# Mutating a nanobody against MqsR

A lone tryptophan marked the site studied here on MqsR, the bacterial motility quorum-sensing regulator. It lay on a strand just ahead of an arginine-glycine loop, beside a helix lined with small and polar side chains. The binder was a 118-residue nanobody, numbered sequentially rather than by an antibody scheme. All structures and changes in binding were computed, and none was checked by measurement.

Target sequence: MEKRRAHYDLRAIQAQMSTVAGLRMTVTARHDALRAGVSLQAAVSIIQTLDQTCFYKSMTTHRSHDVWQDVYHGSWRGRMLYIKFQQDATGYFTISFKDI

Starting nanobody: EVQLVESGGGLVQPGGSLRLSCAASGYISGILSTGWYRQAPGKGREFVAAILSNGFTDYADSVKGRFTISRDNSKNTVYLQMNSLRAEDTAVYYCAARLRRLLPKQYWGQGTQVTVSS

In silico complex, binder last:
């Protein structure tokens, strides 16, 4: 499923992700950030610059239709970034952070 | 739309300094990042430095410690202070801005020549 409005409150995500520890990146997201040349501290700053005009879409996975993932577009060294957030029982986490 | 106007380029001796300016006008509230890029003759364009809308700065390894990017929000201008200039810094320097609403596009200035020569 897809929708054109954010499922999660971006301000709440940004409040949690104001430090490197708060990013809670998956292994894949961390790897992709490194491939794009984005340090963890840079990733914090990029996420802090997002607002609703950067929002692209929200989607569910085939594995779980109750779990929404919010996608934002960011920028790094002139390249566009695909940044995806999800929530679990303990808070938000970053499941994608890659250049496109 | 955003318009970017670079200034401050010129001829300088090795070890000298220059300050480049990139004045922005138009839809400046939507700027996500502003950066400097350079292109030497016969080479591709390379990243030099960038400043994000929250003030975070990023530098190419080749310029760290010598160049400083900064922003004056009251003048809508981004500066590149270039110190300890070397012959290899000779290039056309371009300012570029990425807008939130037009993320696939980057707006470019016309470029300003920096020449480091004895």
């Amino acid at each position: 499923m897809e929708k054109r409005r954010a499922h999660y409150d971006l301000r709440a995500i940004q409040a949690q992700m104001s430090t490197v520890a708060g990013l809670r990146m998956t292994v894949t997201a961390r790897h992709d950030a490194l491939r794009a040349g984005v340090s963890l501290q840079a990733a914090v700053s990029i996420i802090q610059t997002l607002d609703q005009t950067c929002f692209y879409k929200s989607m569910t996975t085939h594995r779980s239709h109750d779990v929404w993932q919010d996608v934002y577009h960011g920028s790094w060294r002139g390249r566009m970034l695909y940044i995806k957030f999800q929530q679990d029982a303990t808070g938000y986490f970053t499941i994608s952070f890659k250049d496109i | 739309e955003v318009q970017l106007v670079e200034s401050g380029g010129g001829l300088v001796q090795p070890g000298g300094s220059l300050r480049l300016s990139c004045a922005a006008s138009g839809y400046i509230s939507g700027i996500l990042s502003t950066g400097w890029y350079r292109q030497a003759p016969g080479k591709g364009r390379e990243f030099v430095a960038a400043i994000l809308s929250n003030g975070f700065t990023d530098y190419a390894d080749s310029v760290k410690g010598r160049f400083t990017i900064s922003r004056d929000n009251s003048k809508n201008t981004v500066y590149l202070q270039m110190n300890s200039l070397r012959a290899e810094d000779t290039a056309v320097y371009y300012c570029a801005a990425r807008l939130r609403r037009l993320l696939p596009k980057q707006y470019w200035g016309q470029g300003t020549q920096v020449t480091v020569s004895s």

In the starting model, the binder's CDR2 covered the target helix: Leu52 touched Ser45, Ile46 and Thr49, while Phe56 reached Gln41, Ala42, Ser45 and the strand's Trp76. Binder Asp58 formed a salt bridge with target Arg77. From CDR3, Arg98 hydrogen-bonded to target Ser75 and Gly78, and Arg100 paired with target Asp51.

Each variant was built on and compared with the best design so far, called the template.

## L32V and Q106L

L32V with Q106L was predicted to impair binding. In CDR1, Leu32 had rested on target Thr49, whereas the shorter valine only grazed Met80. In CDR3, Gln106 had brushed target Gly78, and leucine found no lasting contact. The binder shifted, taking its Leu52 off target Ser45 and Ile46. Neither mutation could be blamed individually, and both were dropped.

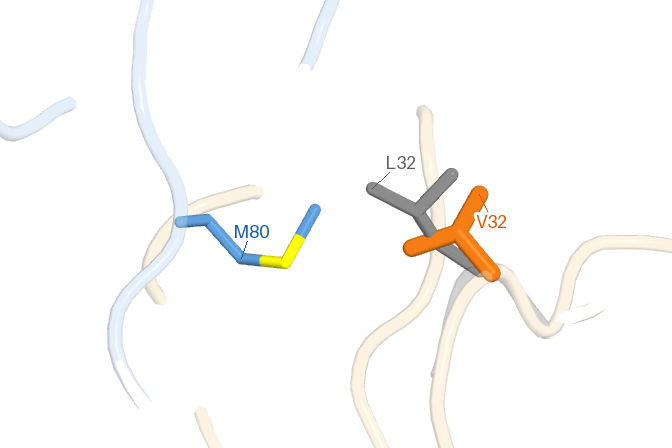
L32V near target Met80, with the old binder overlaid on the new pose; the old side chain is gray, the new one orange and the target's residues blue. In every panel, a dashed line is a polar contact in that particular model; a bond that most other predictions lack is treated as absent in the text.

## L52Y

According to the prediction, L52Y made the binder about as good at holding the target as before. The larger CDR2 side chain kept target Thr49, left Ser45 and Ile46, and hydrogen-bonded to the Ser75 backbone. As the pose moved, binder Phe56 traded target Gln41 and Ala42 for Thr49. Gains and losses apparently balanced, and the template kept leucine.

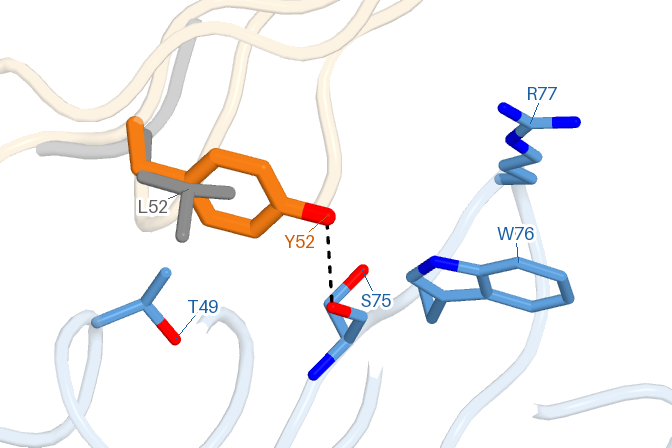
L52Y with target Thr49, Ser75, Trp76 and Arg77, the old binder overlaid on the new pose.

## R101G

Compared with the template, the binder carrying R101G showed a large gain in predicted affinity. Arg101 in CDR3 had only skimmed target Thr53, and glycine made similarly faint contact with Thr53, Cys54 and His73. The clearer changes came nearby: binder Arg98 settled on Met80 and lost its Ser75 hydrogen bond, Arg100 packed against Asp51, and Leu102 reached Cys54. Removing a bulky, little-used side chain may have let the loop fit more closely. This variant became the template.

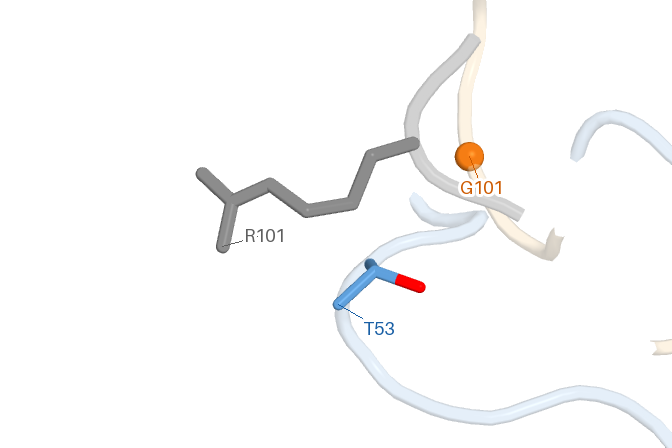
R101G beside target Thr53.

## Y59Q and L103Y

In the variant with Y59Q and L103Y, predicted recognition of the target was poorer than in the template. CDR2 position 59 kept its hydrogen bond to target Arg77, as expected for a bond made through the binder's backbone. In CDR3, tyrosine lost the faint touch of Leu103 on target Met80, and binder Leu102 left Cys54. Extra bulk may have disturbed the loop, though the mutations were not separated. Neither was kept.

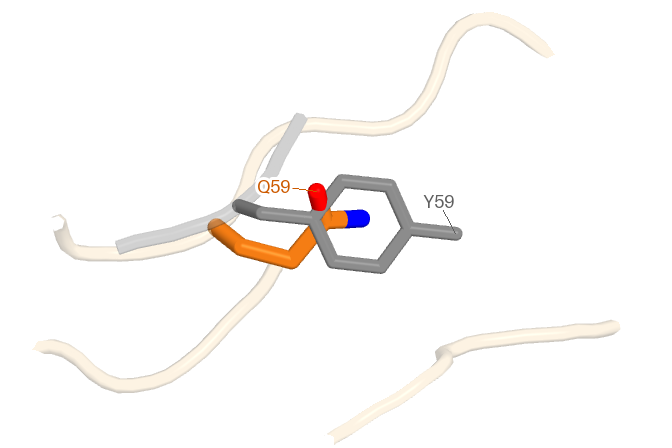
Y59Q, with no target residue near enough to be drawn.

## P104L

The predicted effect of P104L was that binding became neither stronger nor weaker. Pro104 in CDR3 had lain against target Met80, and leucine added Gly74 and Ser75. Elsewhere, binder Arg98 and Leu102 gained hydrogen bonds but gave up packing on Met80 and Cys54, respectively. The strand seemed to accept a longer side chain without rewarding it, so proline stayed.

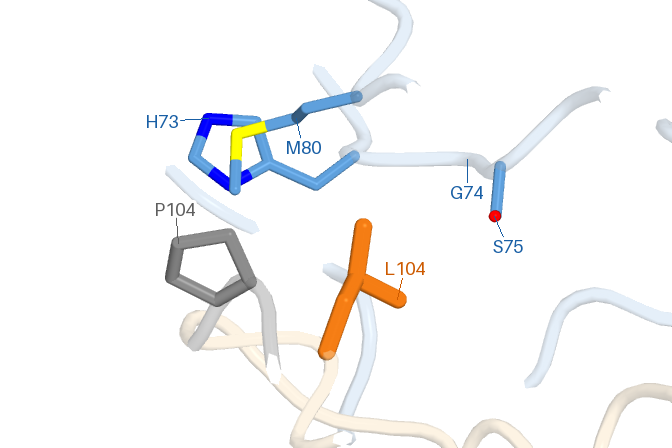
P104L with target His73, Gly74, Ser75 and Met80.

## N54T and R100Y

N54T with R100Y was modelled as a severe impairment. In CDR2, threonine exchanged the contact of Asn54 with target Thr49 for packing on Gln48 and a hydrogen bond to Ser45. In CDR3, tyrosine preserved the bond to the Thr49 backbone but, being uncharged, could not replace the salt bridge to Asp51. Binder Leu102 also came away from target Cys54, Tyr56 and His73. The lost charge pair was a plausible but unisolated cause, and the template stood.

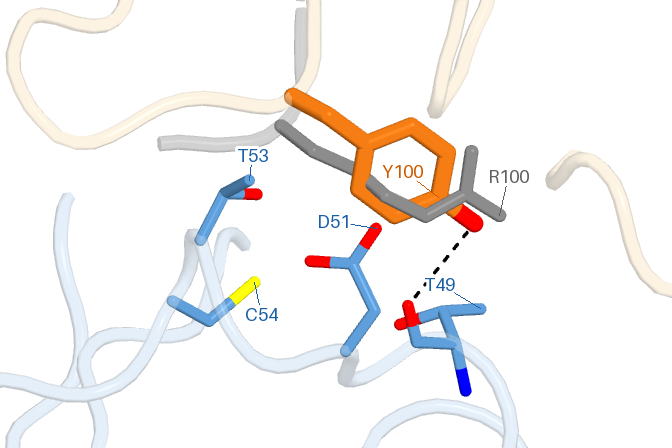
R100Y with target Thr49, Asp51, Thr53 and Cys54.

## D58E and R98Y

The prediction was that D58E and R98Y made the binder much worse at holding the target. Glutamate in CDR2 packed on target Trp76 and Arg77 but lost the salt bridge despite its charge, perhaps because the extra methylene misplaced the carboxylate. Tyr98 in CDR3 moved from target Ser75 toward Gly78 and Arg79, retaining Met80. Binder Leu32 and Leu52 both left Thr49, and the Tyr59 backbone released Arg77. The pair was discarded.

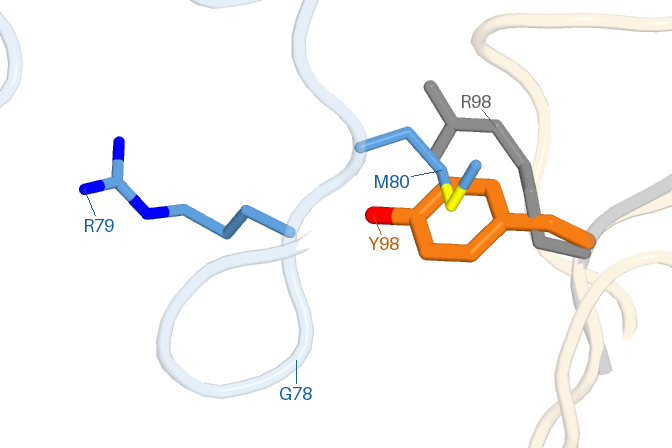
R98Y with target Gly78, Arg79 and Met80, the old binder overlaid on the new pose.

## L52Y on the Gly101 template

Relative to the template, the binder carrying L52Y showed a large loss of predicted affinity. Tyrosine again abandoned target Ser45 and Ile46 and bonded to the Ser75 backbone. This time no new contacts appeared elsewhere: binder Phe56 lost Gln41, and Arg100 lost its Thr49 hydrogen bond and its packing on Asp51. The cost of the ring evidently depended on the neighboring CDR3. The mutation was not adopted.

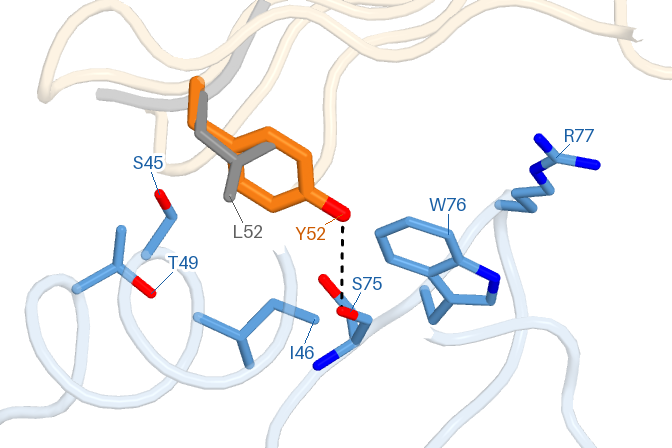
L52Y with target Ser45, Ile46, Thr49, Ser75, Trp76 and Arg77.

## N54T and D58E

With N54T and D58E, modelled recognition of the target was far poorer than in the template. Binder Asn54 had touched target Thr49, and Asp58 had engaged Trp76 and Arg77. The variant could not be placed reliably on the target, so no new contacts were available to explain the result. Both CDR2 mutations were set aside.

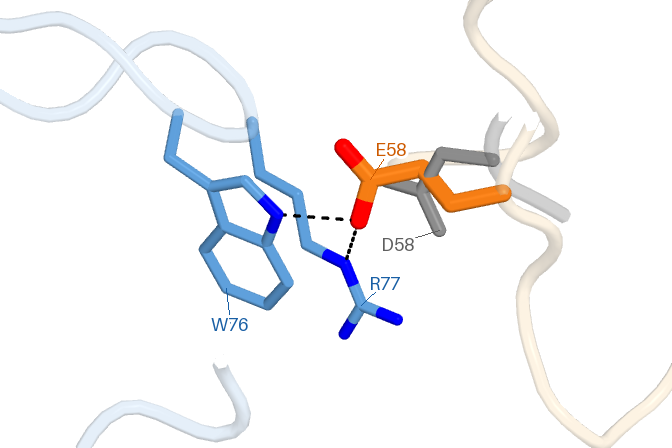
D58E with target Trp76 and Arg77.

## F56H

The predicted effect of F56H was much weaker binding. Phe56 in CDR2 had spanned target Gln41, Ala42, Ser45 and Trp76. The binder now adopted another pose, with histidine lying on Thr49 and hydrogen-bonding to its backbone. This single mutation suggested that the patch between helix and tryptophan preferred a nonpolar ring to a smaller, polar one. Phenylalanine was retained.

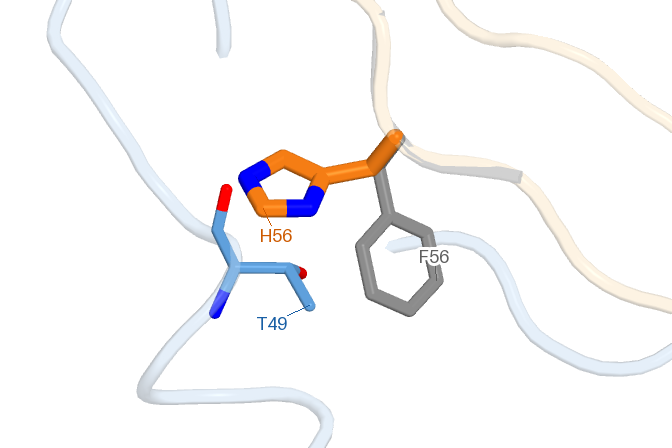
F56H beside target Thr49, the old binder overlaid on the new pose.

## L52Y and L103G

L52Y with L103G was predicted to improve binding. In a shifted pose, Tyr52 kept the leucine's contacts with target Ser45, Ile46 and Thr49 and added Trp76. Where Leu103 had grazed target Met80, glycine made a backbone hydrogen bond to Thr53. Framework Tyr37 packed on target Arg77 and Gly78, and binder Arg98 replaced Arg100 in bonding to the Thr49 backbone.

Since L52Y alone had fared badly on this same template, glycine made the difference, possibly by letting CDR3 settle in a pose that suited the ring. L103G was not tested alone. Both mutations entered the template.

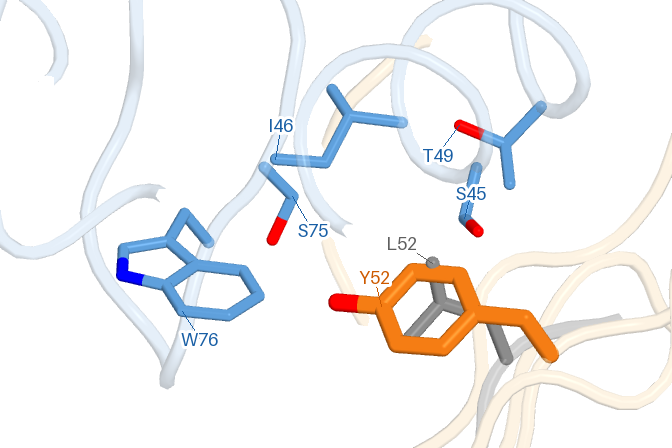
L52Y with target Ser45, Ile46, Thr49, Ser75 and Trp76.

## L32P and D58Y

As modelled, L32P and D58Y left the binder far worse at holding the target. Binder Leu32 had packed on target Thr49, and Asp58 had paired with Arg77. No dependable pose emerged for the variant. Proline could have distorted CDR1, and tyrosine removed the negative charge facing the arginine, but these explanations could not be told apart. The template was unchanged.

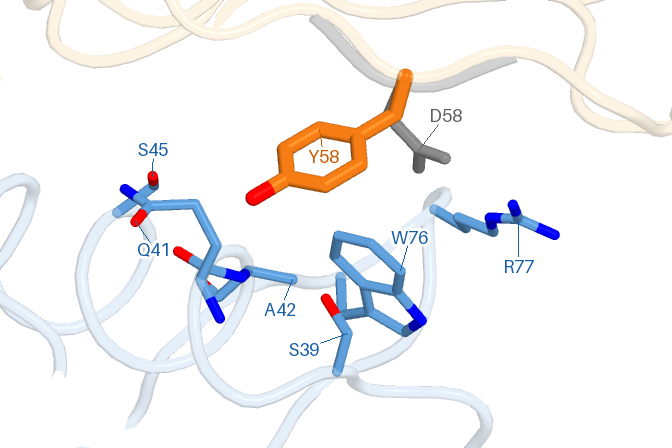
D58Y with target residues including Ser45, Trp76 and Arg77, the variant overlaid on the earlier design's pose.

## S33E and P104T

Against the template, the binder carrying S33E and P104T showed essentially no change in predicted affinity. CDR1 position 33 stayed marginal, brushing target Ser75 instead of Thr49. Threonine at 104 kept target His73 and added Gly74, but lost Cys54 and Met80. Binder Arg98 also lost its bond to the Thr49 backbone without evident cost. Neither mutation was carried forward.

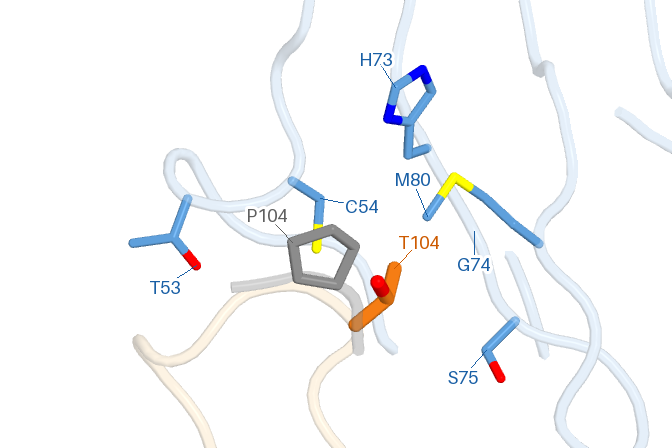
P104T with target residues including Cys54, His73, Gly74 and Met80.

## L32V and N54T

In the variant with L32V and N54T, computed recognition of the target roughly equalled that of the template. Valine still reached target Thr49. Threonine, whose hydroxyl can substitute for an amide as a hydrogen-bond partner, preserved the bond to Ser45 and added packing on Gln48. Both mutations had appeared in losing pairs, but together they were tolerated here. The template remained as it was.

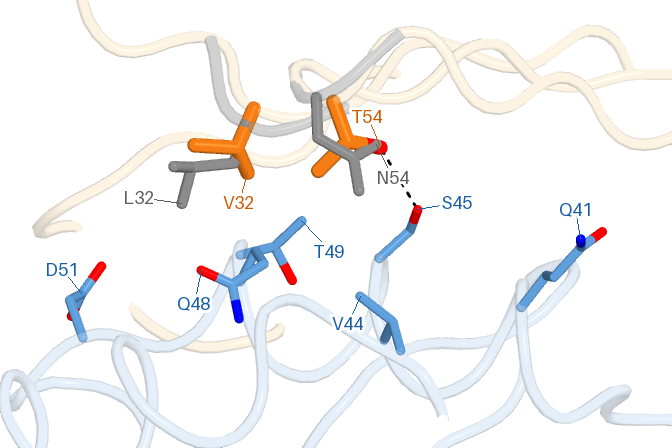
N54T and L32V with target residues including Ser45, Gln48 and Thr49.

## G103P

G103P was expected to weaken binding greatly. The backbone hydrogen bond from binder Gly103 to target Thr53 disappeared, proline made no stable contact, and the binder took a different pose. Proline has no amide hydrogen and sharply restricts the backbone, so it probably could not follow the path that glycine allowed CDR3. Glycine stayed.

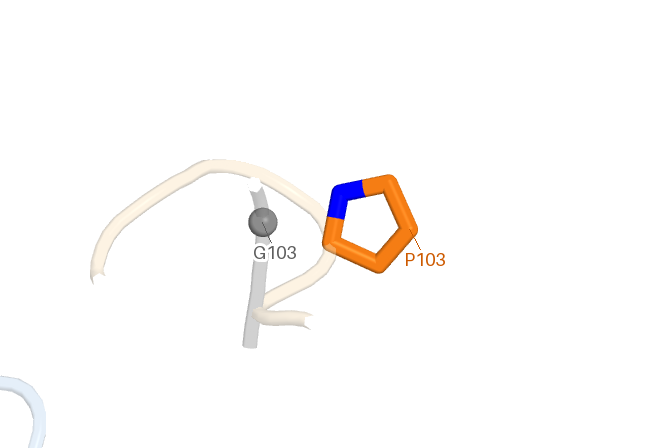
G103P with the old binder overlaid on the new pose and no target residue near enough to be drawn.

## P104V

P104V was a probable wash. Valine held target His73 and exchanged the proline's Cys54 and Met80 contacts for Gly74 and Ser75. As with leucine and threonine, the side chain seemed able to find equivalent packing along the strand. The template kept Pro104.

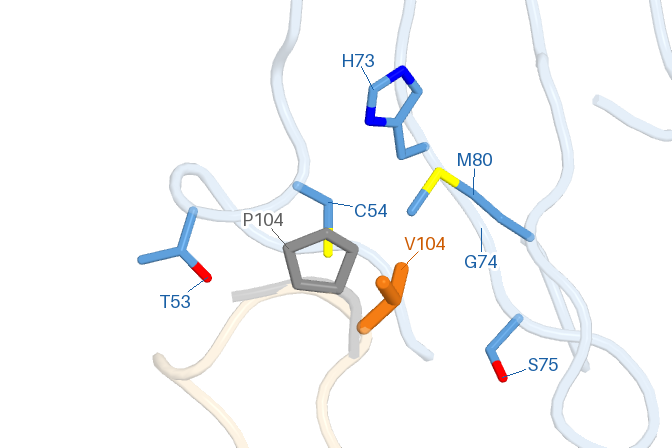
P104V with target residues including His73, Gly74, Ser75 and Met80.

## L32V and Q106F

By the prediction, L32V and Q106F made the binder worse at holding the target. Valine maintained the contact with target Thr49, and Phe106 packed on Ser75 and Gly78, which glutamine had only brushed. Binder Arg98 left Ser75 and Pro104 left Cys54, though both gained other contacts, so the contacts did not clearly explain the loss. The earlier tolerance of L32V pointed tentatively to Q106F. Both were dropped.

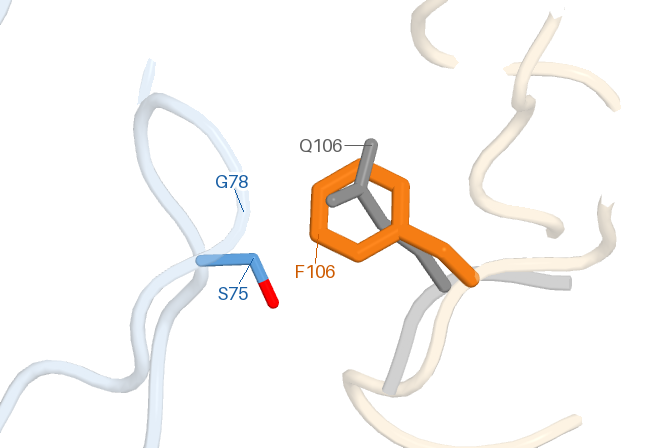
Q106F with target Ser75 and Gly78.

## S33E

The binder carrying S33E showed about the same predicted affinity as the template. Like serine, glutamate only skimmed target Thr49, and binder Arg98 lost its packing on Ser75. This CDR1 position appeared too peripheral for an added charge to matter, and serine was kept.

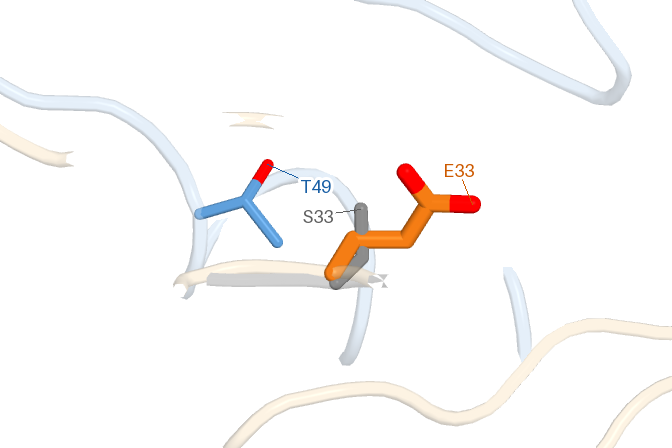
S33E beside target Thr49.

## L32S and Q106W

In the variant with L32S and Q106W, predicted recognition of the target fell far below that of the template. The small, polar serine hardly reached target Thr49, while tryptophan lay across Ser75 and Gly78. Binder Arg98 lost its hydrogen bond to the Thr49 backbone, and Pro104 left Cys54. Reduced packing in CDR1 and crowding in CDR3 could each have contributed. Neither mutation was retained.

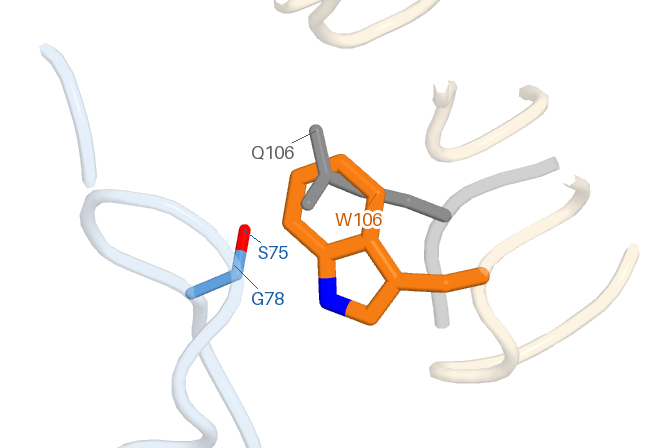
Q106W with target Ser75 and Gly78.

## The resulting design

The best design carried L52Y, R101G and L103G. It was predicted to bind far better than the starting nanobody, and its interface was modelled with confidence.

Final sequence: EVQLVESGGGLVQPGGSLRLSCAASGYISGILSTGWYRQAPGKGREFVAAIYSNGFTDYADSVKGRFTISRDNSKNTVYLQMNSLRAEDTAVYYCAARLRGLGPKQYWGQGTQVTVSS

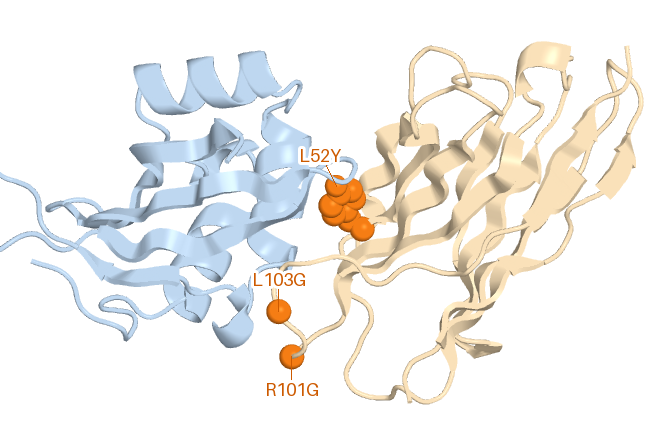
The final complex, with the target pale blue, the binder pale orange and the side chains that differ from the start as orange spheres.

## What MqsR wanted from a binder

On the target helix and Trp76, the predictions favored broad packing from CDR2. Binder position 56 did best with phenylalanine over Gln41, Ala42 and Ser45. Tyrosine at 52 bridged the helix and Trp76, but helped only when accompanied by Gly103. Thr49 was served by an aliphatic residue at binder position 32, and Ser45 by a small hydrogen-bonding residue at 54.

At target Arg77, the models favored binder Asp58, supported by framework Tyr37 and Phe47 and the backbone of Tyr59. Every variant that replaced the aspartate fared much worse, even with glutamate, although each carried a second mutation.

Near target Asp51 and Thr53, the predictions favored a flexible CDR3, with Gly101 and Gly103 making backbone hydrogen bonds to those residues. Binder Arg98 reached Thr49 and Ser75, while positions 33 and 104 tolerated the substitutions tried.

The predictions argued most directly against histidine at binder position 56 and proline at 103. On evidence from paired mutations only, they also disfavored serine or proline at 32, tyrosine at 98 or 100, and hydrophobic replacements for Gln106.